Researcher: The target is the chromosome partitioning protein ParA from Gammaproteobacteria, possibly a single domain of it.

Its sequence is: MPEQQLRAQLEALQQTLDDPEFDLSAEERRSLEELANNLEARLLVSEANEESVADPSLADGINLLVEDFAERYPTLSATLRNVVQTLSNMGI

The starting design is an 85-residue minibinder: DEMFDIFVRMAEILRKSKNARSRQFYREFDGIEKEYRAAPTLKALLKMILAAAAASYEVGHLHPEVRRLSMEFIRLAKEFRAAHS

Predicted structure:
């Protein structure tokens, strides 16, 4: 179920934000928090069986973060790439 | 209610902006506010959730308080879902 998959990916992202071992700049933290907030909103609407609306600016923002973290945090970058794929599968 | 009050506060910040996209979001917020006042349905609440998240993501860099309020709004929405699931 793509909703369950996206929920798991969101939880992993939120755990990263709460993990003090990740050395995130203020800007990096803000960007990931905004992403997590947007993903949560879209999941709440999708889980209520409301039709999702495509948001290409979300995918563009995620892809920039994939590039930004590719060298320092390759596992986080891979998670973000998987989020983009899961959103595409949901028609977002 | 607390969620609606937060939504209205975001709308007022967007209304005062000189940025065209921010004012476009205000017009969307205003329509949703009127819908929710007339009938506080789940559908209207879901519209508020999407509008708050979209405004924060697209114009939050211009309005740090909208960004903060959106995070609080979505947190309350998540708590509301957990309490009613």
């Amino acid at each position: 179920m793509p909703e369950q998959q996206l929920r798991a990916q969101l939880e992993a992202l939120q755990q990263t934000l709460d993990d003090p071992e990740f050395d995130l700049s203020a800007e990096e933290r803000r960007s990931l928090e905004e992403l997590a907030n947007n993903l949560e909103a879209r999941l709440l609407v999708s889980e209520a069986n409301e039709e999702s609306v495509a948001d290409p600016s979300l995918a563009d923002g995620i892809n920039l973060l994939v590039e930004d973290f590719a060298e320092r945090y390759p596992t986080l970058s891979a998670t973000l790439r998987n989020v983009v794929q899961t959103l595409s599968n949901m028609g977002i | 209610d607390e969620m609606f009050d937060i939504f209205v506060r975001m709308a007022e910040i967007l209304r005062k902006s000189k940025n065209a996209r921010s004012r476009q979001f205000y017009r969307e917020f205003d329509g949703i506010e009127k819908e929710y006042r007339a009938a506080p349905t789940l559908k209207a609440l879901l519209k508020m959730i999407l509008a708050a998240a979209a405004a924060s993501y697209e114009v939050g860099h211009l309005h740090p308080e909208v960004r903060r309020l959106s995070m609080e709004f979505i947190r309350l929405a998540k708590e509301f879902r957990a309490a009613h699931s």

Where does it sit?

Modeller: Its third and fourth helices lie against a mostly helical site. Target Glu33, Glu34, Asn37, Asn38 and Glu40 form a polar stretch, Ala41, Leu44, Val45 and Ala48 form a hydrophobic patch, and Asp55 lies in a nearby loop. All structures and effects on binding here are computed predictions, not measurements.

Researcher: Does replacing binder Ala53 with Ser and Lys78 with Arg improve binding, or is it a liability?

Modeller: It's a predicted liability, so the starting design remains the incumbent, our best so far. Ala53 rests against target Asn38, and Lys78 forms a salt bridge with target Glu40. The variant cannot be placed reliably, so its contacts can't show which replacement is responsible.

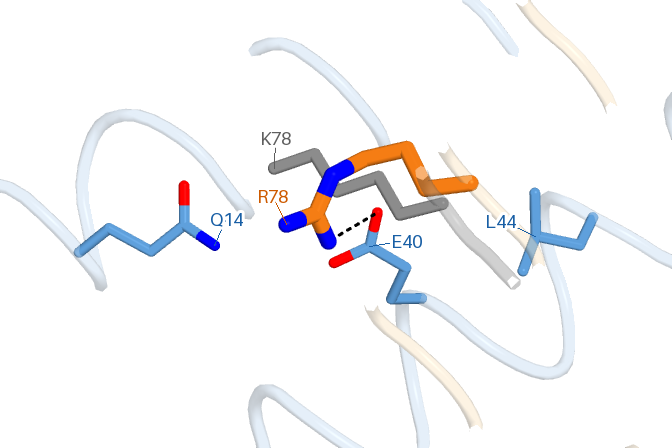
Lys78 to Arg, with the old side chain gray, the new one orange, and target Gln14, Glu40 and Leu44 blue. Dashes in these pictures mark polar contacts in a single prediction; the text counts only contacts that most of the models share.

Researcher: Does the Ala53 to Gly variant show enhanced affinity over the incumbent?

Modeller: Yes, predicted affinity is greatly enhanced, and it becomes the incumbent. Gly53, in helix 3, only grazes target Asn37, Asn38 and Ala41, but binder Ile49 gains contact with target Leu44 and Val45, and binder Leu50 with target Ser52. Removing the methyl group probably lets the helix settle closer.

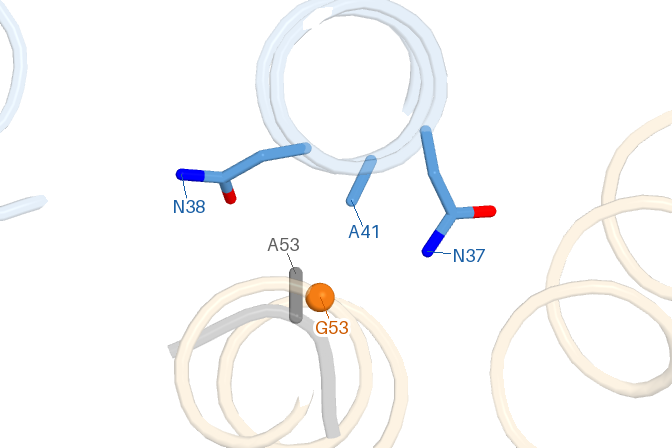
Ala53 to Gly, with target Asn37, Asn38 and Ala41.

Researcher: What is the expected outcome of Tyr57 to Asn with Arg81 to Leu?

Modeller: Binding is likely much impaired. Tyr57, in helix 3, spreads across target Glu34, Leu35, Asn38 and Leu58, whereas Asn reaches only Asn38. In helix 4, Leu81 keeps arginine's contact with target Leu44 but loses its salt bridge to target Glu47. Binder Ile49 also leaves Leu44. The two replacements' effects can't be separated.

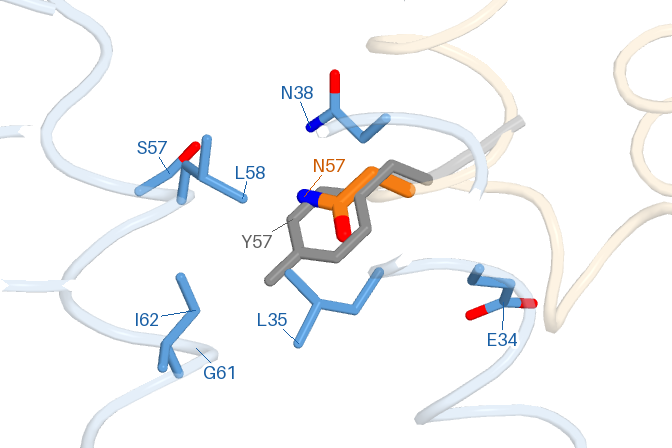
Tyr57 to Asn, with target Glu34, Leu35, Asn38 and Leu58.

Researcher: Do Arg67 to His and Arg81 to Ser help binding, or hurt it?

Modeller: They're predicted to hurt. In helix 4, His67 trades a salt bridge with target Glu34 for hydrogen bonds to target Glu33 and Glu34. Ser81 loses the bridge to target Glu47 and hardly reaches target Leu44. Packing thins elsewhere too, and a new backbone hydrogen bond between binder His61 and Glu34 apparently doesn't compensate.

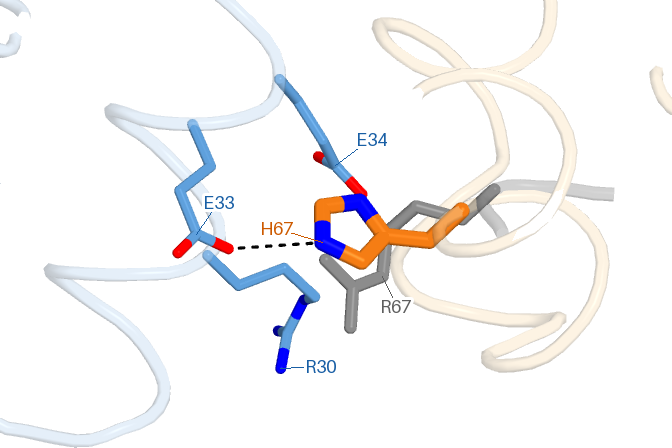
Arg67 to His, with target Arg30, Glu33 and Glu34.

Researcher: Does Ala77 to Val raise affinity?

Modeller: No, modelled affinity falls sharply. Ala77, in helix 4, just brushes target Leu44. Valine presses against it, while binder Ile49 loses that leucine and binder Leu50 loses target Ser52. The extra bulk may prop helix 3 away from the target.

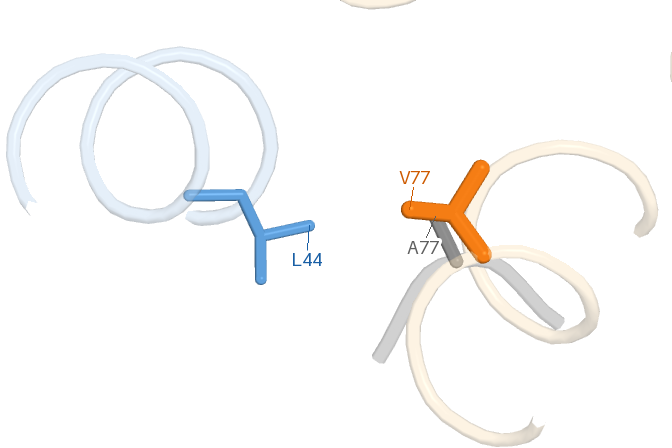
Ala77 to Val, with target Leu44.

Researcher: What should we expect from Ile49 to Phe with Ser56 to Tyr?

Modeller: Binding is likely severely impaired. Both sit in helix 3, Ile49 against target Ala41, Leu44 and Val45, and Ser56 skimming target Glu34 and Asn37. No dependable arrangement emerges for the variant. There may be too little room for one or both rings.

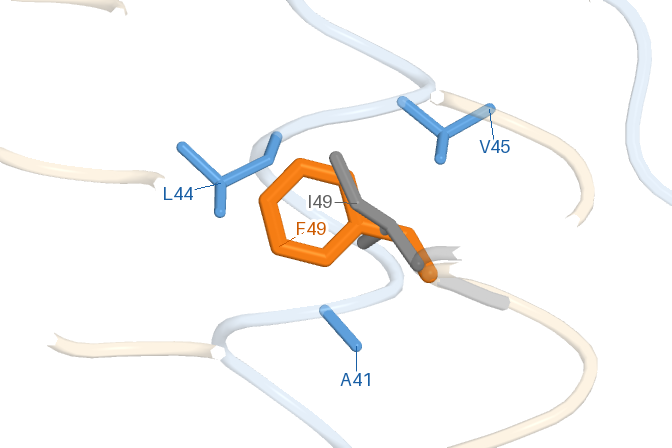
Ile49 to Phe, overlaid on the earlier design's pose, with target Ala41, Leu44 and Val45.

Researcher: Is Ile49 to Val with Ser56 to Gly an improvement or a liability?

Modeller: A predicted improvement, and both join Gly53 in the incumbent. Val49 keeps target Ala41, Leu44 and Val45, while Gly56 has only a glancing contact with target Glu34. Smaller side chains may ease the fit, but the contacts change too little to explain the gain.

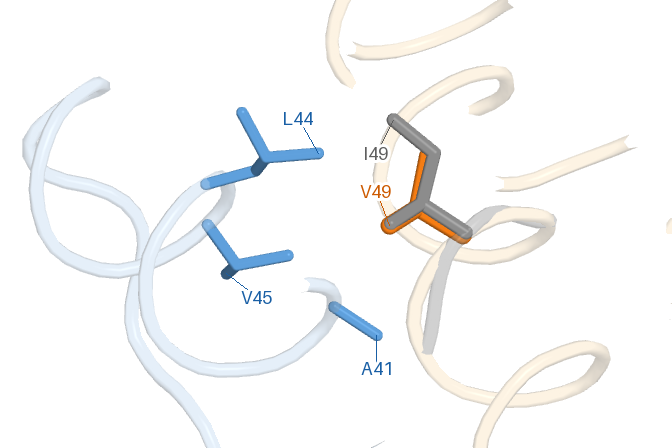
Ile49 to Val, with target Ala41, Leu44 and Val45.

Researcher: Does the variant with Glu58 to Leu and Ile74 to Ser show enhanced affinity?

Modeller: No, predicted affinity is greatly diminished, and its placement is uncertain. Leu58 removes a negative charge near target Asp55, but Ser74 removes the helix 4 side chain that lies across target Asn37, Glu40 and Ala41. Losing that packing is a plausible cause, though it isn't isolated.

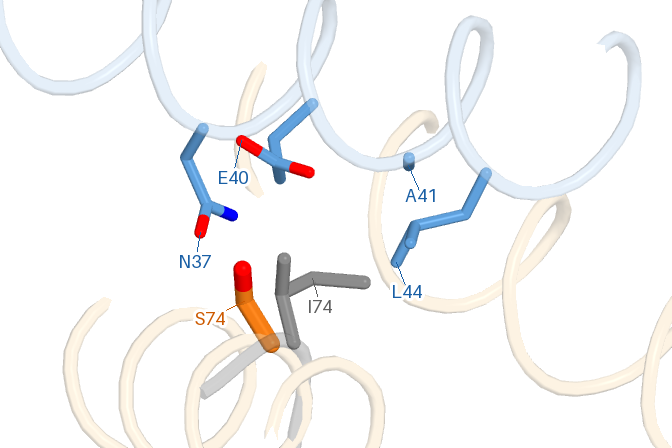
Ile74 to Ser, overlaid on the earlier design's pose, with target Asn37, Glu40, Ala41 and Leu44.

Researcher: How should Tyr57 to Asn with Met71 to Phe compare with the incumbent?

Modeller: Binding is likely comparable, so the incumbent stays. Asn57 gives up the ring's broad contact but hydrogen-bonds to target Asn38. Phe71, in helix 4, covers target Glu33, Glu34 and Asn37 as methionine does, and binder Lys78 loses its bridge to target Glu40. So Asn57 can be tolerated in this combination, though the contacts don't settle why.

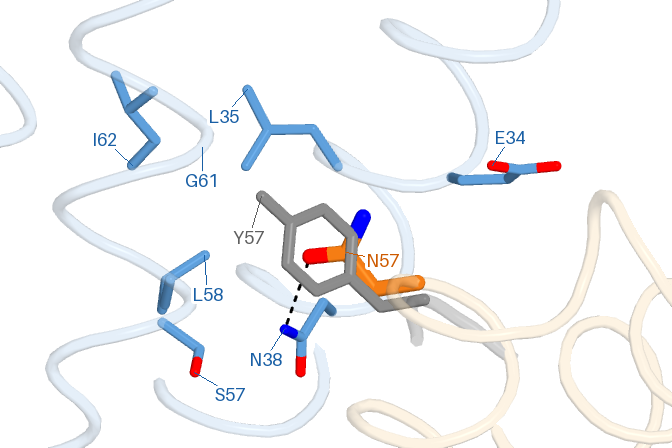
Tyr57 to Asn, with target Glu34, Leu35, Asn38 and Leu58.

Researcher: Do Leu46 to Phe and Arg67 to Tyr improve binding, or are they a liability?

Modeller: Neither; the pair is predicted to be neutral and isn't kept. Phe46, in helix 3, meets target Val45, Ala48 and Glu50 just as leucine does. Tyr67 stays against target Arg30 and Glu34, exchanging salt bridges to target Glu33 and Glu34 for a hydrogen bond to Glu33. Binder Met71 loses both glutamates, while binder Arg81 gains packing against target Glu47. These shifts may balance out.

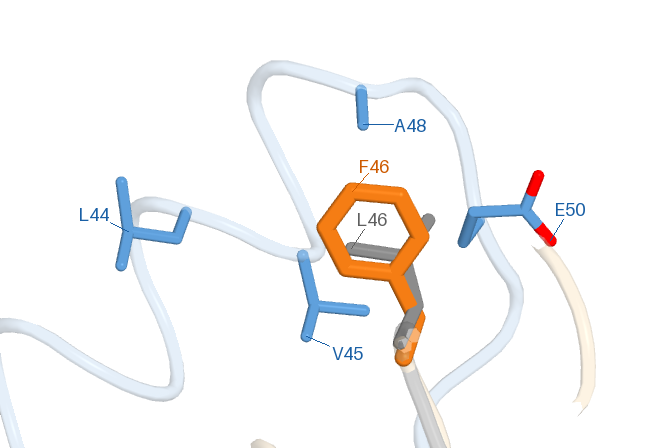
Leu46 to Phe, with target Leu44, Val45, Ala48 and Glu50.

Researcher: Is affinity enhanced by Ala54 to Gln with Ser70 to Gln?

Modeller: No, computed affinity is far lower. Ala54, in helix 3, has a backbone hydrogen bond with target Asn38, and Gln54 bonds to target Asn38, Arg42 and Asp55. However, Gln70, in helix 4, loses serine's hydrogen bond to target Asn37, and binder Val49 and Met71 lose packing. The longer side chains may disturb the fit more than the new bonds repay.

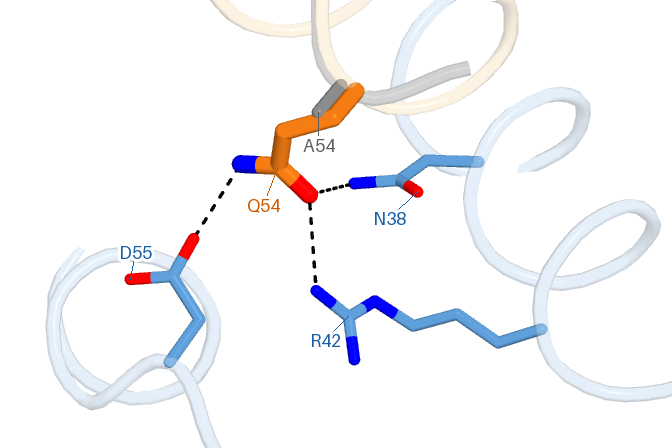
Ala54 to Gln, with target Asn38, Arg42 and Asp55.

Researcher: What is the expected outcome of Lys43 to Arg?

Modeller: Binding is likely impaired. Either side chain at this helix 3 position is positive and only skirts target Glu50, so the contacts don't explain the loss.

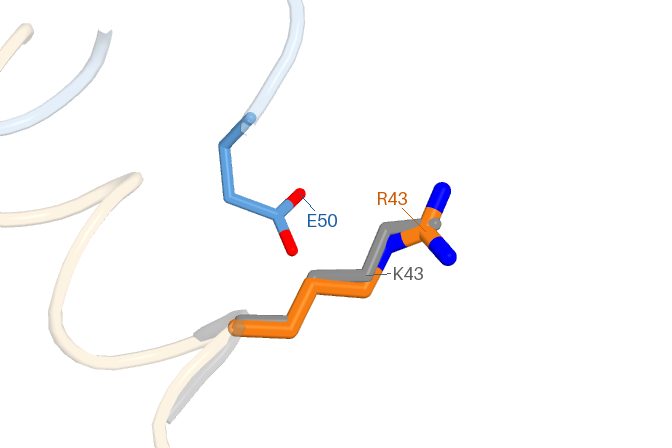
Lys43 to Arg, with target Glu50.

Researcher: Does Arg67 to Lys with Arg81 to Asn help or hurt?

Modeller: It's predicted to hurt badly. In the incumbent, Arg67 pairs with target Glu33 and Glu34, and Arg81 with target Glu47. Lysine keeps the charge but lacks arginine's broad hydrogen-bonding tip, and asparagine is short and neutral. Either could matter, but the variant has no trustworthy placement to check.

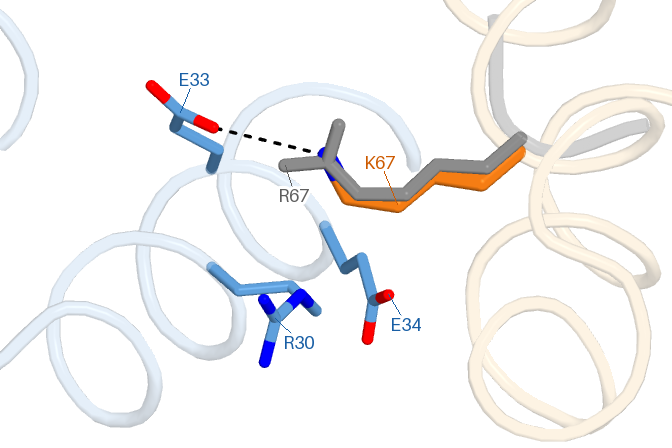
Arg67 to Lys, with target Arg30, Glu33 and Glu34.

Researcher: Does the Leu46 to Lys variant bind more tightly than the incumbent?

Modeller: No, it's predicted to bind far more weakly. Lysine still lies against target Val45 and Ala48, and hydrogen-bonds to the Ala48 backbone, but loses target Glu50. Since phenylalanine appears tolerated here, the likely cost is putting a charge on a hydrophobic patch.

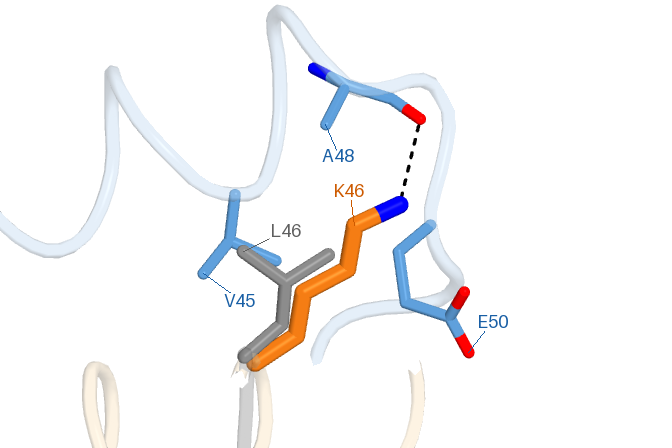
Leu46 to Lys, with target Val45, Ala48 and Glu50.

Researcher: What should we expect from Glu58 to Tyr with Arg81 to Phe?

Modeller: Binding is likely improved, and both enter the incumbent. Glu58, in helix 3, puts a negative charge beside target Asp55. Tyrosine instead hydrogen-bonds to Asp55 and the backbone of target Leu58, and rests on target Ser57. Phe81 keeps target Leu44, giving up the bridge to target Glu47 but also removing a positive charge near target Arg7. Both may relieve repulsion, though neither can be credited alone.

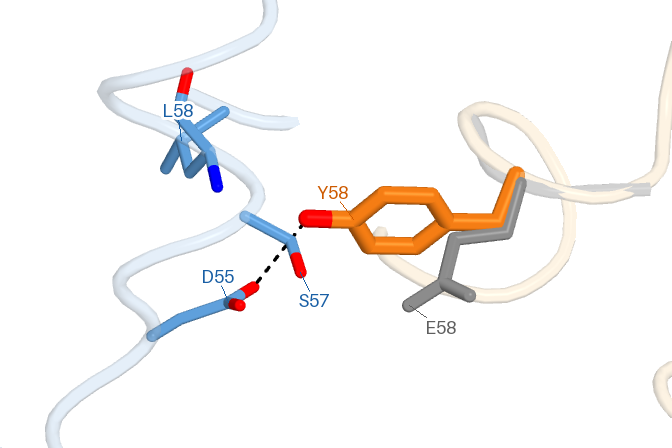
Glu58 to Tyr, with target Asp55, Ser57 and Leu58.

Researcher: Is Leu50 to Asn with Ser70 to Asn an improvement or a liability?

Modeller: A large predicted liability. Leu50, in helix 3, lies against target Arg42 and Val45, which Asn50 scarcely reaches. Asn70 loses the hydrogen bond to target Asn37. Each helix gives up a hold on the target, and either loss could contribute.

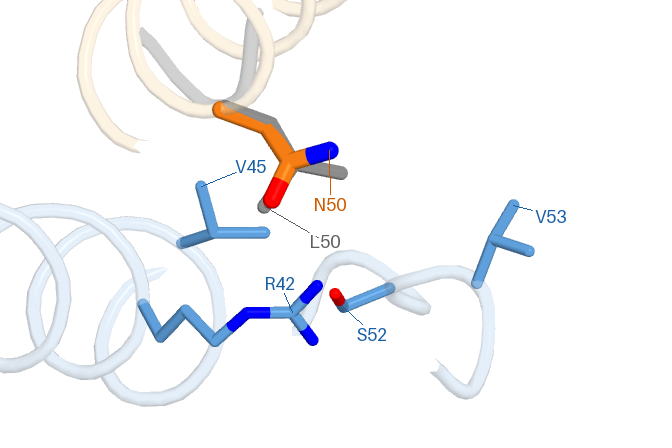
Leu50 to Asn, with target Arg42, Val45, Ser52 and Val53.

Researcher: Does Val49 to Trp with Ser70 to Asn enhance affinity?

Modeller: No, expected affinity drops steeply, and the complex has no reliable arrangement. Tryptophan may be too large for valine's place against target Ala41, Leu44 and Val45. But Asn70 also features in the previous variant, so losing serine's bond to target Asn37 could matter too.

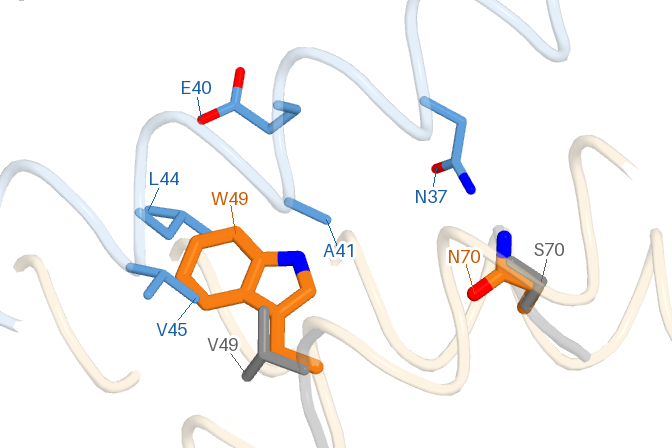
Val49 to Trp and Ser70 to Asn, overlaid on the earlier design's pose, with target Asn37, Glu40, Ala41, Leu44 and Val45.

Researcher: How should Tyr57 to Gln compare with the incumbent?

Modeller: Binding is likely impaired. Glutamine keeps target Glu34, Leu35 and Asn38 and adds a hydrogen bond to Asn38, but loses target Leu58. Binder Val49 also loses target Leu44. The ring's reach seems useful here, although the comparable Asn57 and Phe71 variant suggests it isn't indispensable.

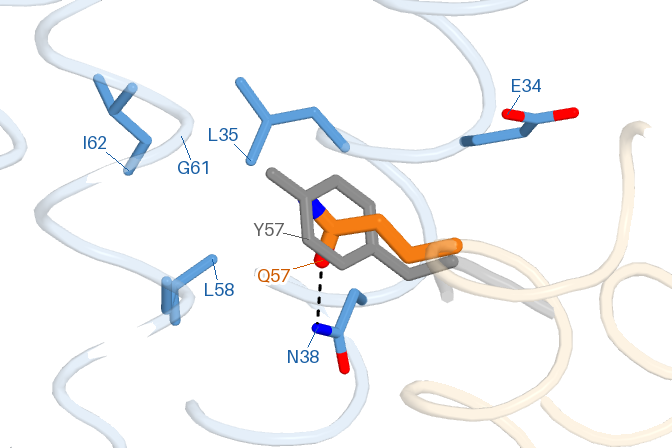
Tyr57 to Gln, with target Glu34, Leu35, Asn38 and Leu58.

Researcher: Does Val49 to Ile improve binding, or is it a liability?

Modeller: Neither; it's predicted to be neutral, and valine stays. Isoleucine keeps target Ala41 and Val45 but not Leu44. Binder Phe81 gains target Ala48, while binder Leu46 loses target Glu50. This hints that Gly56 drives the earlier gain made alongside Val49, though the surrounding sequence now differs.

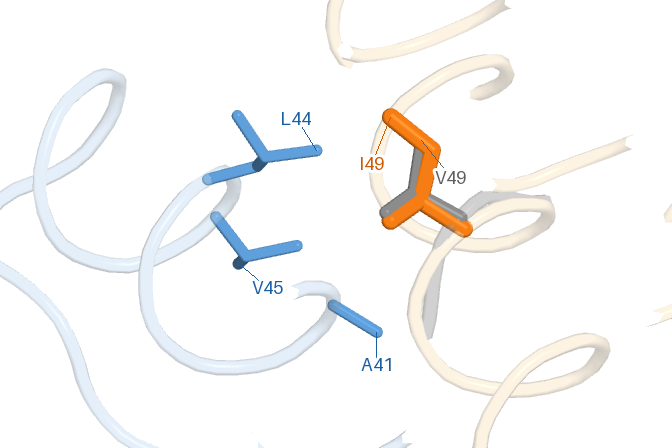
Val49 to Ile, with target Ala41, Leu44 and Val45.

Researcher: Which design is best overall?

Modeller: The one carrying Ile49 to Val, Ala53 to Gly, Ser56 to Gly, Glu58 to Tyr and Arg81 to Phe. Its predicted binding is far better than the starting design's, and its interface is modelled with confidence.

Its sequence is: DEMFDIFVRMAEILRKSKNARSRQFYREFDGIEKEYRAAPTLKALLKMVLAAGAAGYYVGHLHPEVRRLSMEFIRLAKEFFAAHS

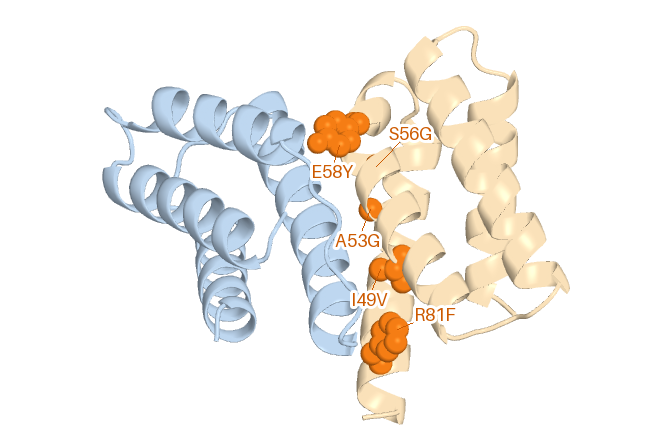
The whole final complex, with the target pale blue, the binder pale orange, and side chains that differ from the start as orange spheres.

Researcher: What does this target want from a binder?

Modeller: Along binder helix 3, the predictions favor hydrophobic side chains facing the patch around target Val45: leucine at 46 and 50, and valine or isoleucine at 49. They favor glycine at 53, the clearest single gain, and probably at 56, where the helix passes target Glu34 to Ala41. Tyrosine suits binder 57, reaching target Leu35 and Leu58, and binder 58, offering hydrogen bonds around target Asp55.

Along helix 4, the favored design pairs Arg67 with target Glu33 and Glu34, and Lys78 with target Glu40. Its small Ser70 hydrogen-bonds to target Asn37, its Met71 and Ile74 pack around that asparagine, and its Phe81 covers target Leu44.

The predictions disfavor lysine at binder 46, valine at 77, glutamine at 57 and, for unclear reasons, arginine at 43. Paired replacements also caution, less directly, against large rings at 49 or 56, longer side chains at 54 or 70, and small polar ones at 50 or 74. Overall they favor a close fit without like charges facing each other, and extra hydrogen bonds don't reliably make up for lost packing.